The starting design is a 74-residue helical minibinder, and the modelling finds no convincing way for it to sit on its target, a transcriptional regulator of the HxlR family. Every structure and every shift in binding described here comes from computation, not from measurement.

The target sequence: METTPETDLREDASVEMGLPCAADTLLRKLWGQWKTHVIYVLGERQACRFGVLRRTITGISPKVLTQRLRELEADGLVWREQENTIPPKVTYGLTKTGLAVHAVLKDIEKIEV

The starting binder: SRSAFEARLARAIAEILKRVIRSLEERNPDKRERLRSMLDKLEEAEASGDGEDLRRVVVEVFGEIVDFLAEVQQ

Computed backbone of the complex, before any changes:
């Protein structure tokens, strides 16, 4: 029962950030690097700030994160909201379409091979 | 082997994508030809027996599903 064929999956799922296991390598390739990670984080944490995203997604640079968020916004999957405070607060979250994509990715995460 | 593992993973993902596409067909009968095209790509890639080709097609079809959802679900 506890001894599934997870050995191969655990080698692929050694990621420190607590995101999904062995499917992670293929998920990185599905859409290019990082987009699926952004969708995962926003789906699990709801809306969050740029800094939270960057700290949660281990290894992403600010430049790459900015570009991926811009692409996801253009795809209609992520919304962006700016509060005109000092300093300005920028928050990102999933659109309804982004939530549907997140559900598909969660099903993929559950794959056991 | 690592290659065999990745091929099995791609086949498992393809099964999930086919279920998603069939669900979308039921809800969007006016878009059936487009959705059928996505299914056909997956089925053809599975039938080829070429695991590298299946991985590419899975990535392509996933992107097509995302585009479809962005166009119809808002």
């Amino acid at each position: 029962m506890e001894t599934t064929p997870e050995t191969d999956l655990r080698e692929d799922a050694s990621v420190e950030m607590g995101l999904p296991c062995a499917a992670d390598t293929l998920l990185r390739k599905l859409w290019g690097q990082w987009k699926t990670h952004v969708i995962y984080v926003l789906g699990e944490r709801q809306a969050c700030r740029f800094g939270v995203l960057r700290r949660t997604i281990t290894g992403i640079s600010p430049k790459v994160l900015t570009q991926r968020l811009r692409e996801l916004e253009a795809d209609g999957l992520v919304w962006r909201e700016q509060e005109n405070t000092i300093p300005p607060k920028v928050t990102y979250g999933l659109t309804k379409t982004g939530l549907a994509v997140h559900a598909v990715l969660k099903d993929i995460e559950k794959i056991e091979v | 082997s690592r290659s065999a593992f990745e091929a099995r993973l791609a086949r498992a993902i393809a099964e999930i994508l086919k279920r998603v596409i069939r669900s979308l067909e039921e809800r969007n009968p006016d878009k059936r030809e487009r959705l059928r095209s996505m299914l056909d790509k997956l089925e053809e890639a599975e039938a080829s027996g070429d695991g590298e080709d299946l991985r590419r097609v899975v990535v392509e079809v996933f992107g097509e599903i995302v585009d479809f959802l962005a166009e119809v679900q808002q």

Each design is made from the best one so far, the incumbent, and compared with it.

## Design 1: I13V and I16V

Together, I13V and I16V are predicted to improve binding, and this design becomes the incumbent. The binder now takes a definite position, with Val13 on helix 1 against the target's Leu26, Ile108 and Ile111, and Val16 against Asp107 and Ile111. Valine keeps isoleucine's branched, hydrophobic character with one carbon fewer, which may let the helix settle closer. Either mutation could be responsible.

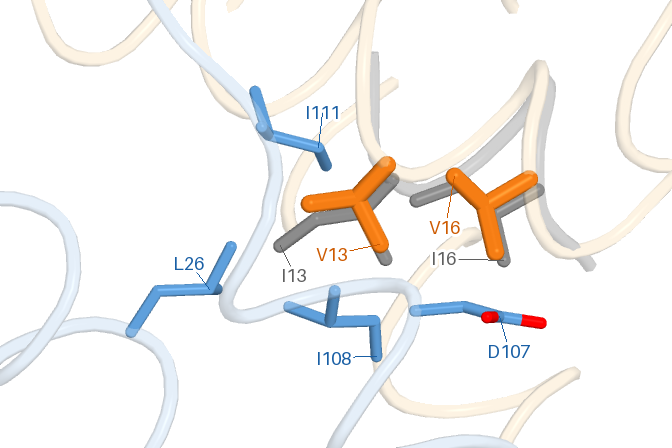
I13V and I16V, with old side chains in gray, new ones in orange, and the target's Leu26, Asp107, Ile108 and Ile111 in blue. Each close-up shows one of several predicted models, with close polar atoms joined by dashes; a bond that most other predictions lack is treated as absent in the text.

## Design 2: R8M and V66Q

With R8M and V66Q, the modelled interface deteriorates sharply, and the incumbent stays. Arg8 on helix 1 only grazes the target's Val113, whereas Val66 on helix 3 rests on its Trp31 and Val101. The mutant cannot be placed reliably. A polar glutamine in that hydrophobic patch is the likelier cause, though the mutations are not tested separately.

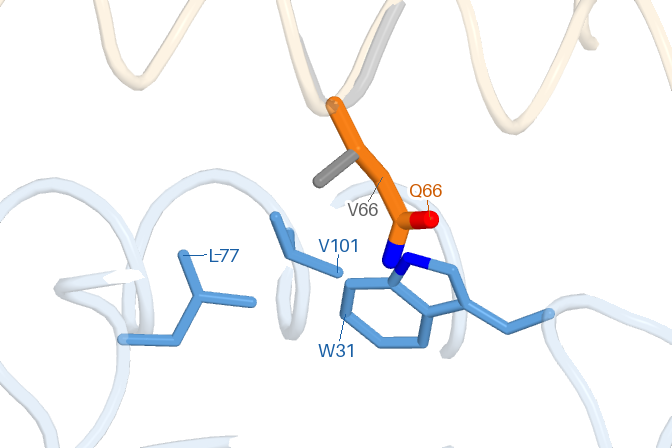
V66Q, laid onto the earlier design's pose, beside the target's Trp31, Leu77 and Val101.

## Design 3: F5M and A70T

F5M and A70T leave predicted binding about the same, so neither is kept. On helix 1, Phe5 meets the target's Ala22 and Val113, while methionine retains only Val113. On helix 3, Ala70 brushes the target's Asp75 and Thr97, and threonine adds an equally faint touch on Leu77. These small changes may each be neutral, or may cancel.

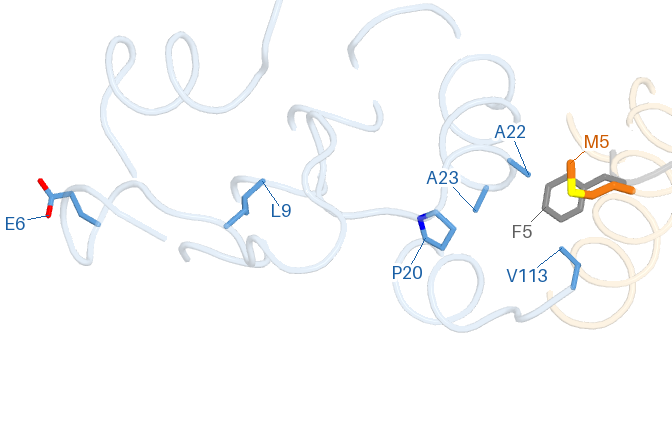
F5M, with target residues including Ala22, Ala23 and Val113.

## Design 4: A12K

A12K makes no real difference to predicted binding and is not carried forward. Like alanine, lysine at this helix 1 position lies against the target's Ile111, and it adds a hydrogen bond to the backbone of Glu112. That bond may only repay the cost of restraining a flexible side chain and displacing water.

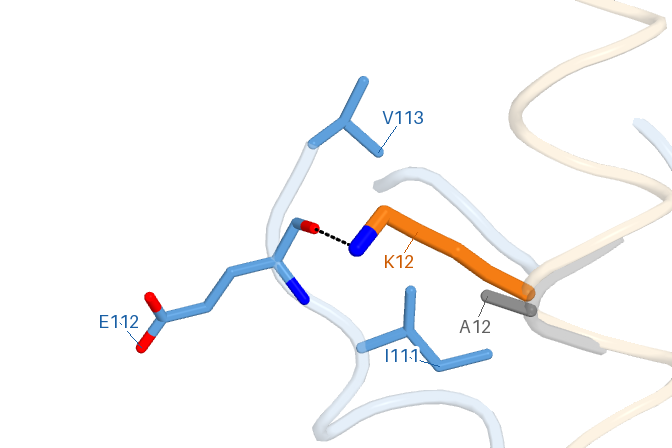
A12K beside the target's Ile111, Glu112 and Val113.

## Design 5: V66I

The V66I design is expected to be a weaker binder, so valine stays. Isoleucine meets the same target residues, Trp31 and Val101, and the binder's Leu69 even gains a contact with Val101. The contacts alone do not explain the loss, but there may be too little room for an extra carbon.

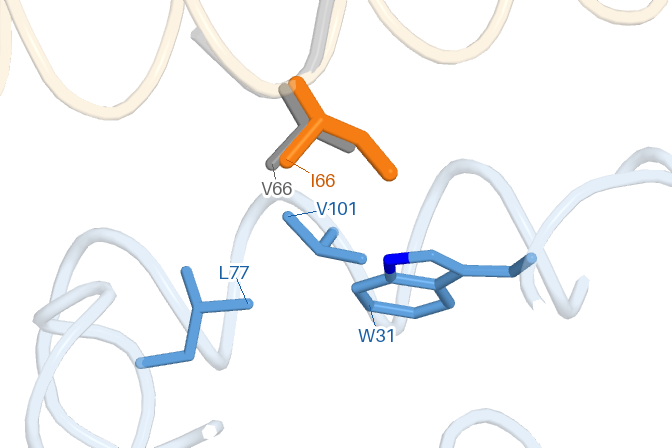
V66I with the target's Trp31, Leu77 and Val101.

## Design 6: A70I

A70I is predicted to strengthen binding and joins the incumbent. Where alanine only skims the target's Asp75 and Thr97, isoleucine reaches far enough to press on Leu77. Elsewhere, the binder's Arg8 settles more firmly on the target's Val113. The gain plausibly comes from covering a hydrophobic side chain that alanine is too short to reach.

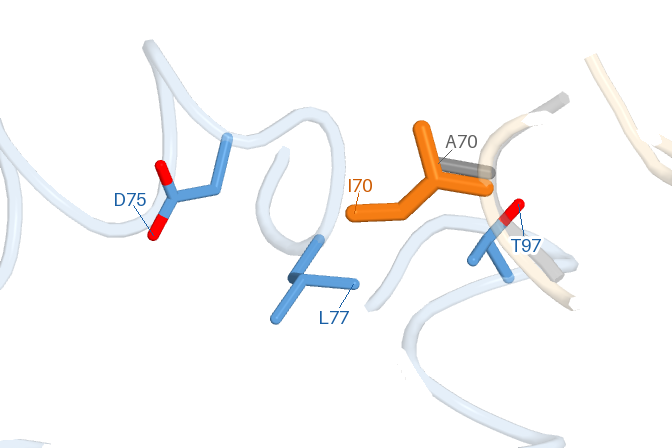
A70I next to the target's Asp75, Leu77 and Thr97.

## Design 7: L17Q

L17Q is predicted to impair binding and is dropped. Leu17 on helix 1 makes only glancing contact with the target's Val104, and glutamine has no lasting contact at all. So small a change hardly accounts for the result; leucine may also help hold the binder's own helices together.

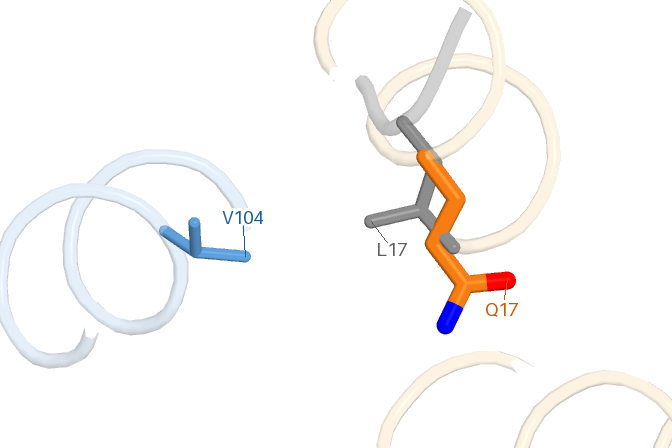
L17Q near the target's Val104.

## Design 8: V59A and F62K

Combining V59A with F62K gives what is expected to be a much weaker binder, and the incumbent stands. Both positions are on helix 3, where Val59 leans on the target's Leu30 and Phe62 nestles among Leu30, Trp31, Val104, Leu105 and Ile108. The mutant has no dependable placement. Putting a charge into that hydrophobic pocket is probably costly, and shortening Val59 may add to the damage.

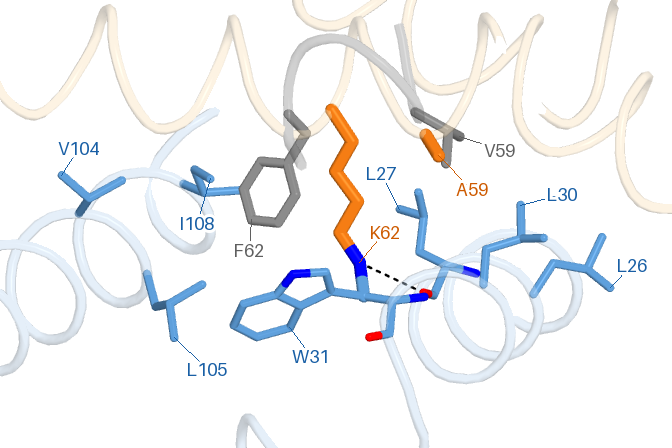
F62K and V59A, with target residues including Leu30, Trp31, Val104, Leu105 and Ile108.

## Design 9: L9I and V13W

L9I and V13W are predicted to weaken binding greatly, and both are discarded. In the incumbent's helix 1, Leu9 covers the target's Ala22, Leu26 and Val113, while Val13 fits among Leu26, Ile108 and Ile111. After the mutations, no clear binding position emerges. Tryptophan's bulk is the obvious suspect, although the altered branching at position 9 could also matter.

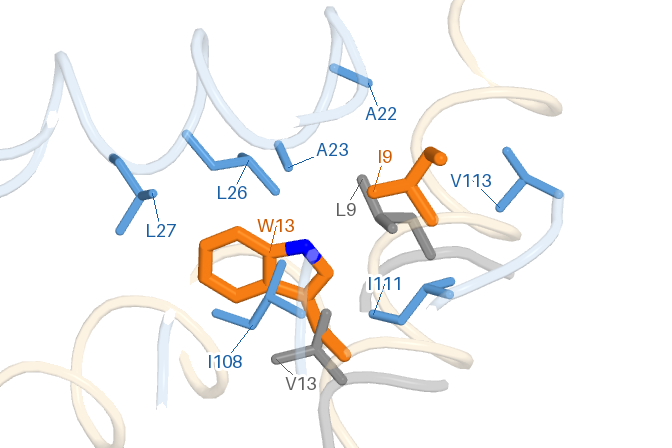
V13W and L9I, with target residues including Ala22, Leu26, Ile108, Ile111 and Val113.

## Design 10: L9F and L69W

With L9F and L69W, the modelled interface deteriorates badly, so neither is retained. Phe9 keeps the target's Leu26 but trades Ala22 and Val113 for Ala23, Ile108 and Ile111. On helix 3, Trp69 adds the target's Thr97 and Val104 to leucine's partners, Ala100 and Val101.

Meanwhile, the binder's Val16, Val20 and Phe62 lose their respective contacts with the target's Ile111, Val104 and Ile108. One or both of the large rings may prop the helices away from the surface.

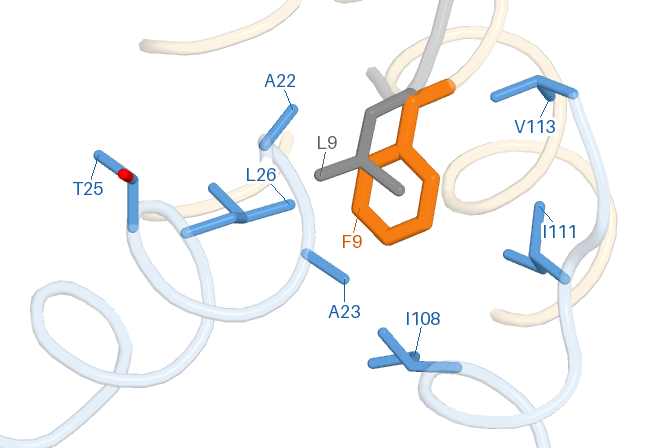
L9F among target residues including Ala23, Leu26, Ile108 and Ile111.

## Design 11: V20L and V66L

V20L plus V66L is predicted to impair binding severely, leaving the incumbent in place. Val20 on helix 1 sits against the target's Val104, and Val66 against Trp31 and Val101; with leucine at both positions, the binder's placement becomes uncertain. Crowding at position 66 would agree with the V66I result, but position 20 may share the blame.

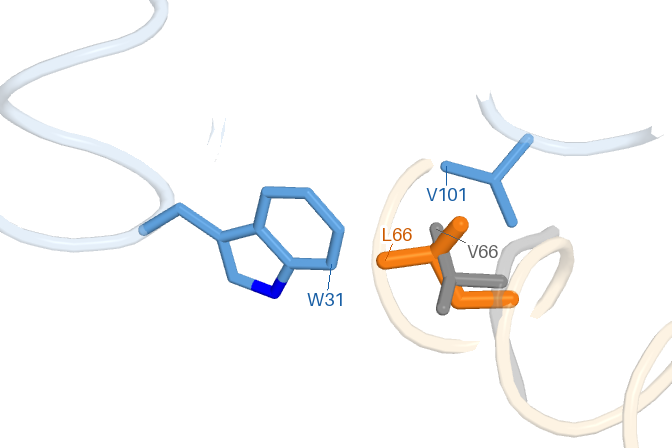
V66L beside the target's Trp31 and Val101.

## Design 12: L9V and Q73N

With L9V and Q73N, the modelled interface improves, making this the new incumbent. Val9 keeps the target's Val113 and meets Ala23 in place of Ala22 and Leu26. At the end of helix 3, Gln73 only brushes the target's Lys96, Thr97 and Ala100, whereas Asn73 lies against Thr97 and hydrogen bonds to it. The shorter amide may be easier to hold in place, though the gain cannot be assigned to either mutation alone.

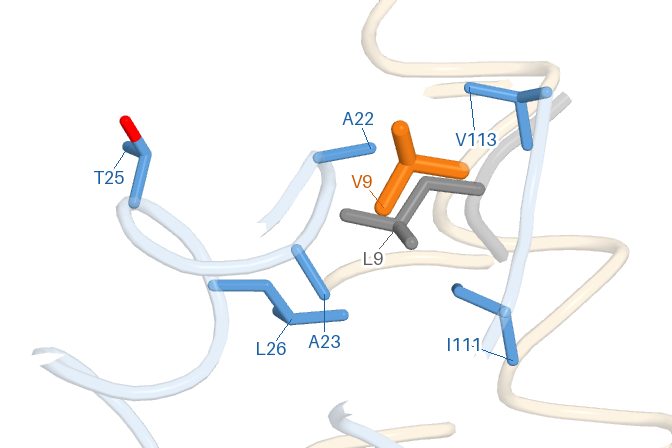
L9V with target residues including Ala22, Ala23, Leu26 and Val113.

## Design 13: V13S

V13S alone is predicted to weaken binding substantially, so valine remains. Val13 is seated on the target's Leu26 and Ile108, but serine merely grazes Ile108 and Ile111, and the binder's Val9 loses the target's Ala23. Serine seems too small and polar for this patch. Taken with the isoleucine and tryptophan designs, this suggests a hydrophobic space of about valine's size.

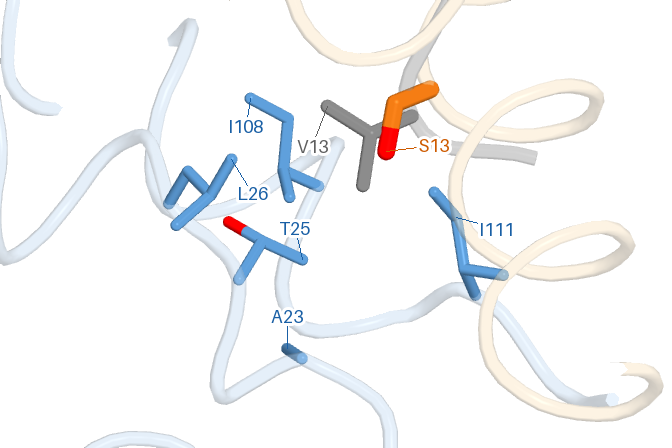
V13S with target residues including Leu26, Ile108 and Ile111.

## Design 14: L69F

After L69F, predicted binding is essentially unchanged, and the incumbent keeps leucine. Phenylalanine preserves the contacts with the target's Ala100 and Val101 and adds Val104. The position apparently has room for a ring, but touching more of the target brings no clear benefit.

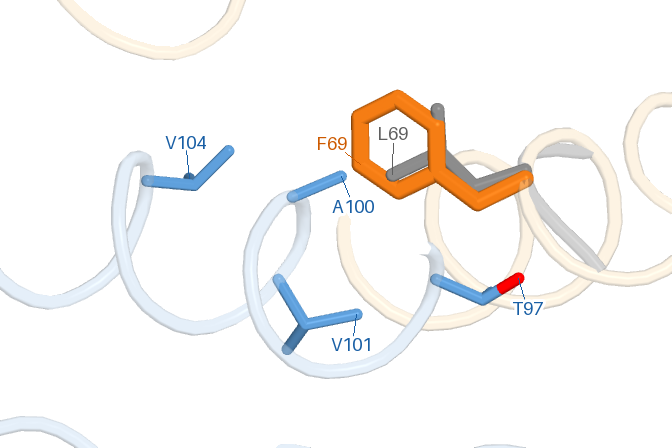
L69F beside the target's Thr97, Ala100, Val101 and Val104.

## Design 15: R2M and V9A

The design carrying R2M and V9A is expected to be a far weaker binder and is set aside. Position 2, at the start of helix 1, has no persistent target contact as either arginine or methionine. Val9 rests on the target's Ala23 and Val113, while alanine manages only a light touch on Val113. Lost hydrophobic contact is the simplest explanation, although an indirect effect of R2M is possible.

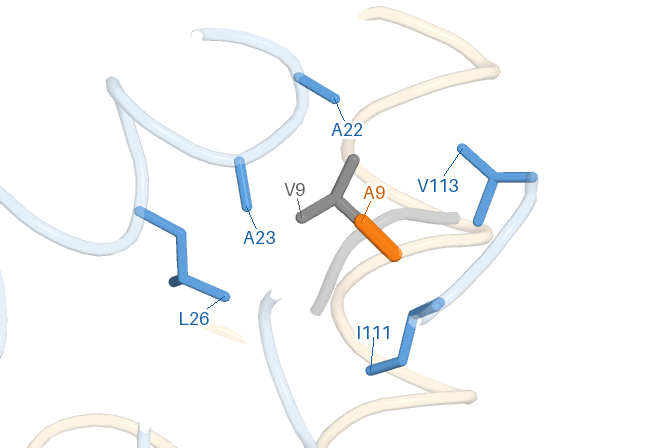
V9A with target residues including Ala23 and Val113.

## Design 16: E6Q and A12V

E6Q and A12V make the modelled interface deteriorate markedly, and neither is adopted. Position 6 on helix 1 does not steadily engage the target before or after. Val12 adds the target's Asp107 to alanine's contact with Ile111, but its neighbours rearrange: the binder's Phe5 gains Ala23 and Ile111, Arg8 moves from Val113 to Ile111, and Val9 loses both Ala23 and Val113.

Since lysine is tolerated at position 12, the trouble may be valine's branching close to the backbone. A contribution from E6Q cannot be excluded.

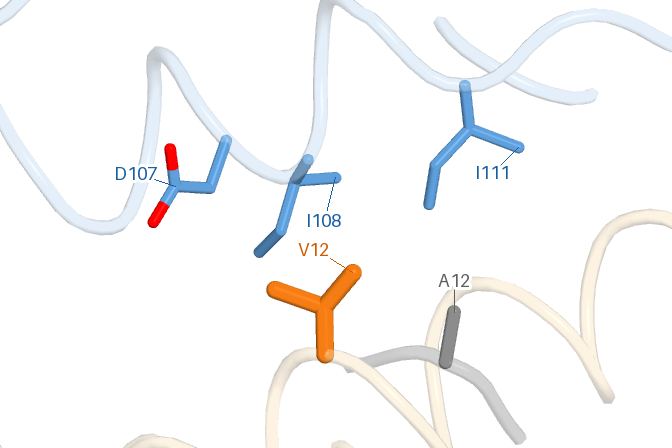
A12V, with the old binder laid onto the new pose, beside the target's Asp107, Ile108 and Ile111.

## Design 17: F62L and I70N

F62L with I70N is predicted to impair binding heavily, so the incumbent holds. Of the target pocket around Phe62, leucine retains only Trp31. Asn70 exchanges isoleucine's contacts with the target's Asp75 and Leu77 for hydrogen bonds to the Asp75 backbone and to Thr97, which it also rests against.

The binder's Arg55 and Leu69 pick up the target's Leu26 and Thr97, respectively, while Val13 loses Leu26, Val59 loses Lys29 and Val66 loses Val101. The new hydrogen bonds seemingly cannot make up for the hydrophobic fit that the pair gives away.

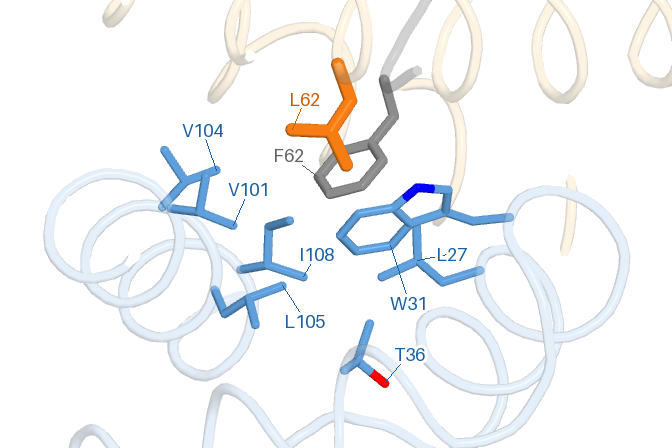
F62L among target residues including Trp31, Val104, Leu105 and Ile108.

## Design 18: A10E and F62V

A10E and F62V are expected to produce a much weaker binder, and both are left behind. On helix 1, glutamate loses Ala10's faint contact with the target's Leu26. Val62 reaches only Leu30 in the target's pocket. The binder's Val59 and Ile70 gain the target's Leu26 and Thr97, respectively, but Val20 comes off Val104. An underfilled pocket is again a likely cause, perhaps compounded by the new charge near a hydrophobic surface.

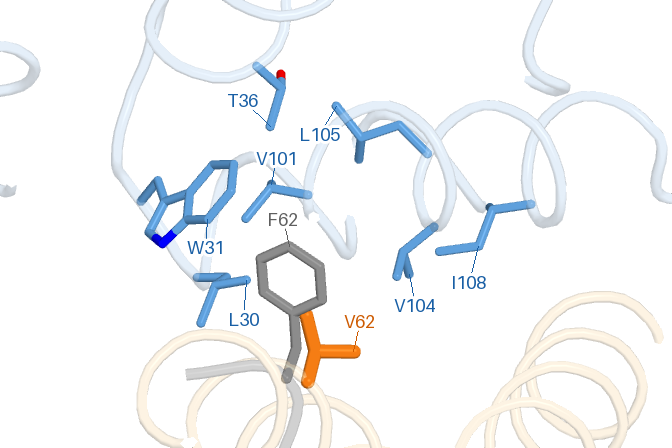
F62V among target residues including Leu30, Trp31, Val104, Leu105 and Ile108.

## Design 19: V59G and L69F

V59G together with L69F is predicted to weaken binding drastically, and the pair is not kept. Val59 lies against the target's Lys29 and Leu30, whereas glycine scarcely reaches Leu30. Phe69 again adds the target's Val104, and the binder's Arg8 loses Val113. Because L69F alone is neutral in the same incumbent, the loss points to V59G, which removes a side chain and may also loosen helix 3.

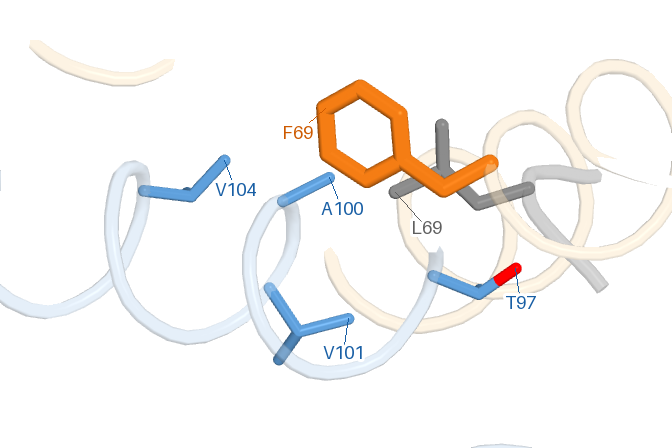
L69F with the target's Thr97, Ala100, Val101 and Val104.

## What this target wants

The best design overall is design 12, which carries L9V, I13V, I16V, A70I and Q73N. It has a confidently modelled interface and is expected to be a far stronger binder than the starting design.

Its sequence: SRSAFEARVARAVAEVLKRVIRSLEERNPDKRERLRSMLDKLEEAEASGDGEDLRRVVVEVFGEIVDFLIEVNQ

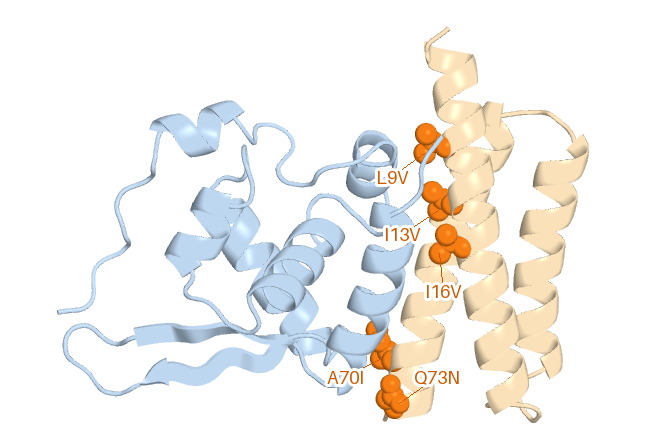
The whole final complex, with the target in pale blue, the binder in pale orange and side chains that differ from the start as orange spheres.

The predictions favor a mostly hydrophobic face, built from helices 1 and 3, with side chains closely matched to the available space. Along helix 1, that means compact residues. Valines at positions 9, 13, 16 and 20 follow the target from Ala23 and Val113, across Leu26 and Ile108, to Val104, with the binder's Phe5, Arg8 and Ala12 alongside. The evidence is most direct for Val13, since the other valines change only in pairs of mutations.

On helix 3, the predictions favor Phe62 in the target pocket formed by Leu30, Trp31, Val104, Leu105 and Ile108. Every design that replaces it fares far worse, although each also carries a second mutation. Valines suit the flanking positions 59 and 66, and position 69 accepts leucine or phenylalanine. Near the helix's end, Ile70 supplies the reach to cover the target's Leu77, and Asn73 offers a hydrogen bond to its Thr97.

The changes to avoid, by these predictions, are polar or charged residues in the hydrophobic centre, extra bulk at positions 13 and 66, and trimming the valines at 9, 13 or 59 to very small residues. An added contact or hydrogen bond is no guarantee of stronger predicted binding, especially when it unseats the residues around it.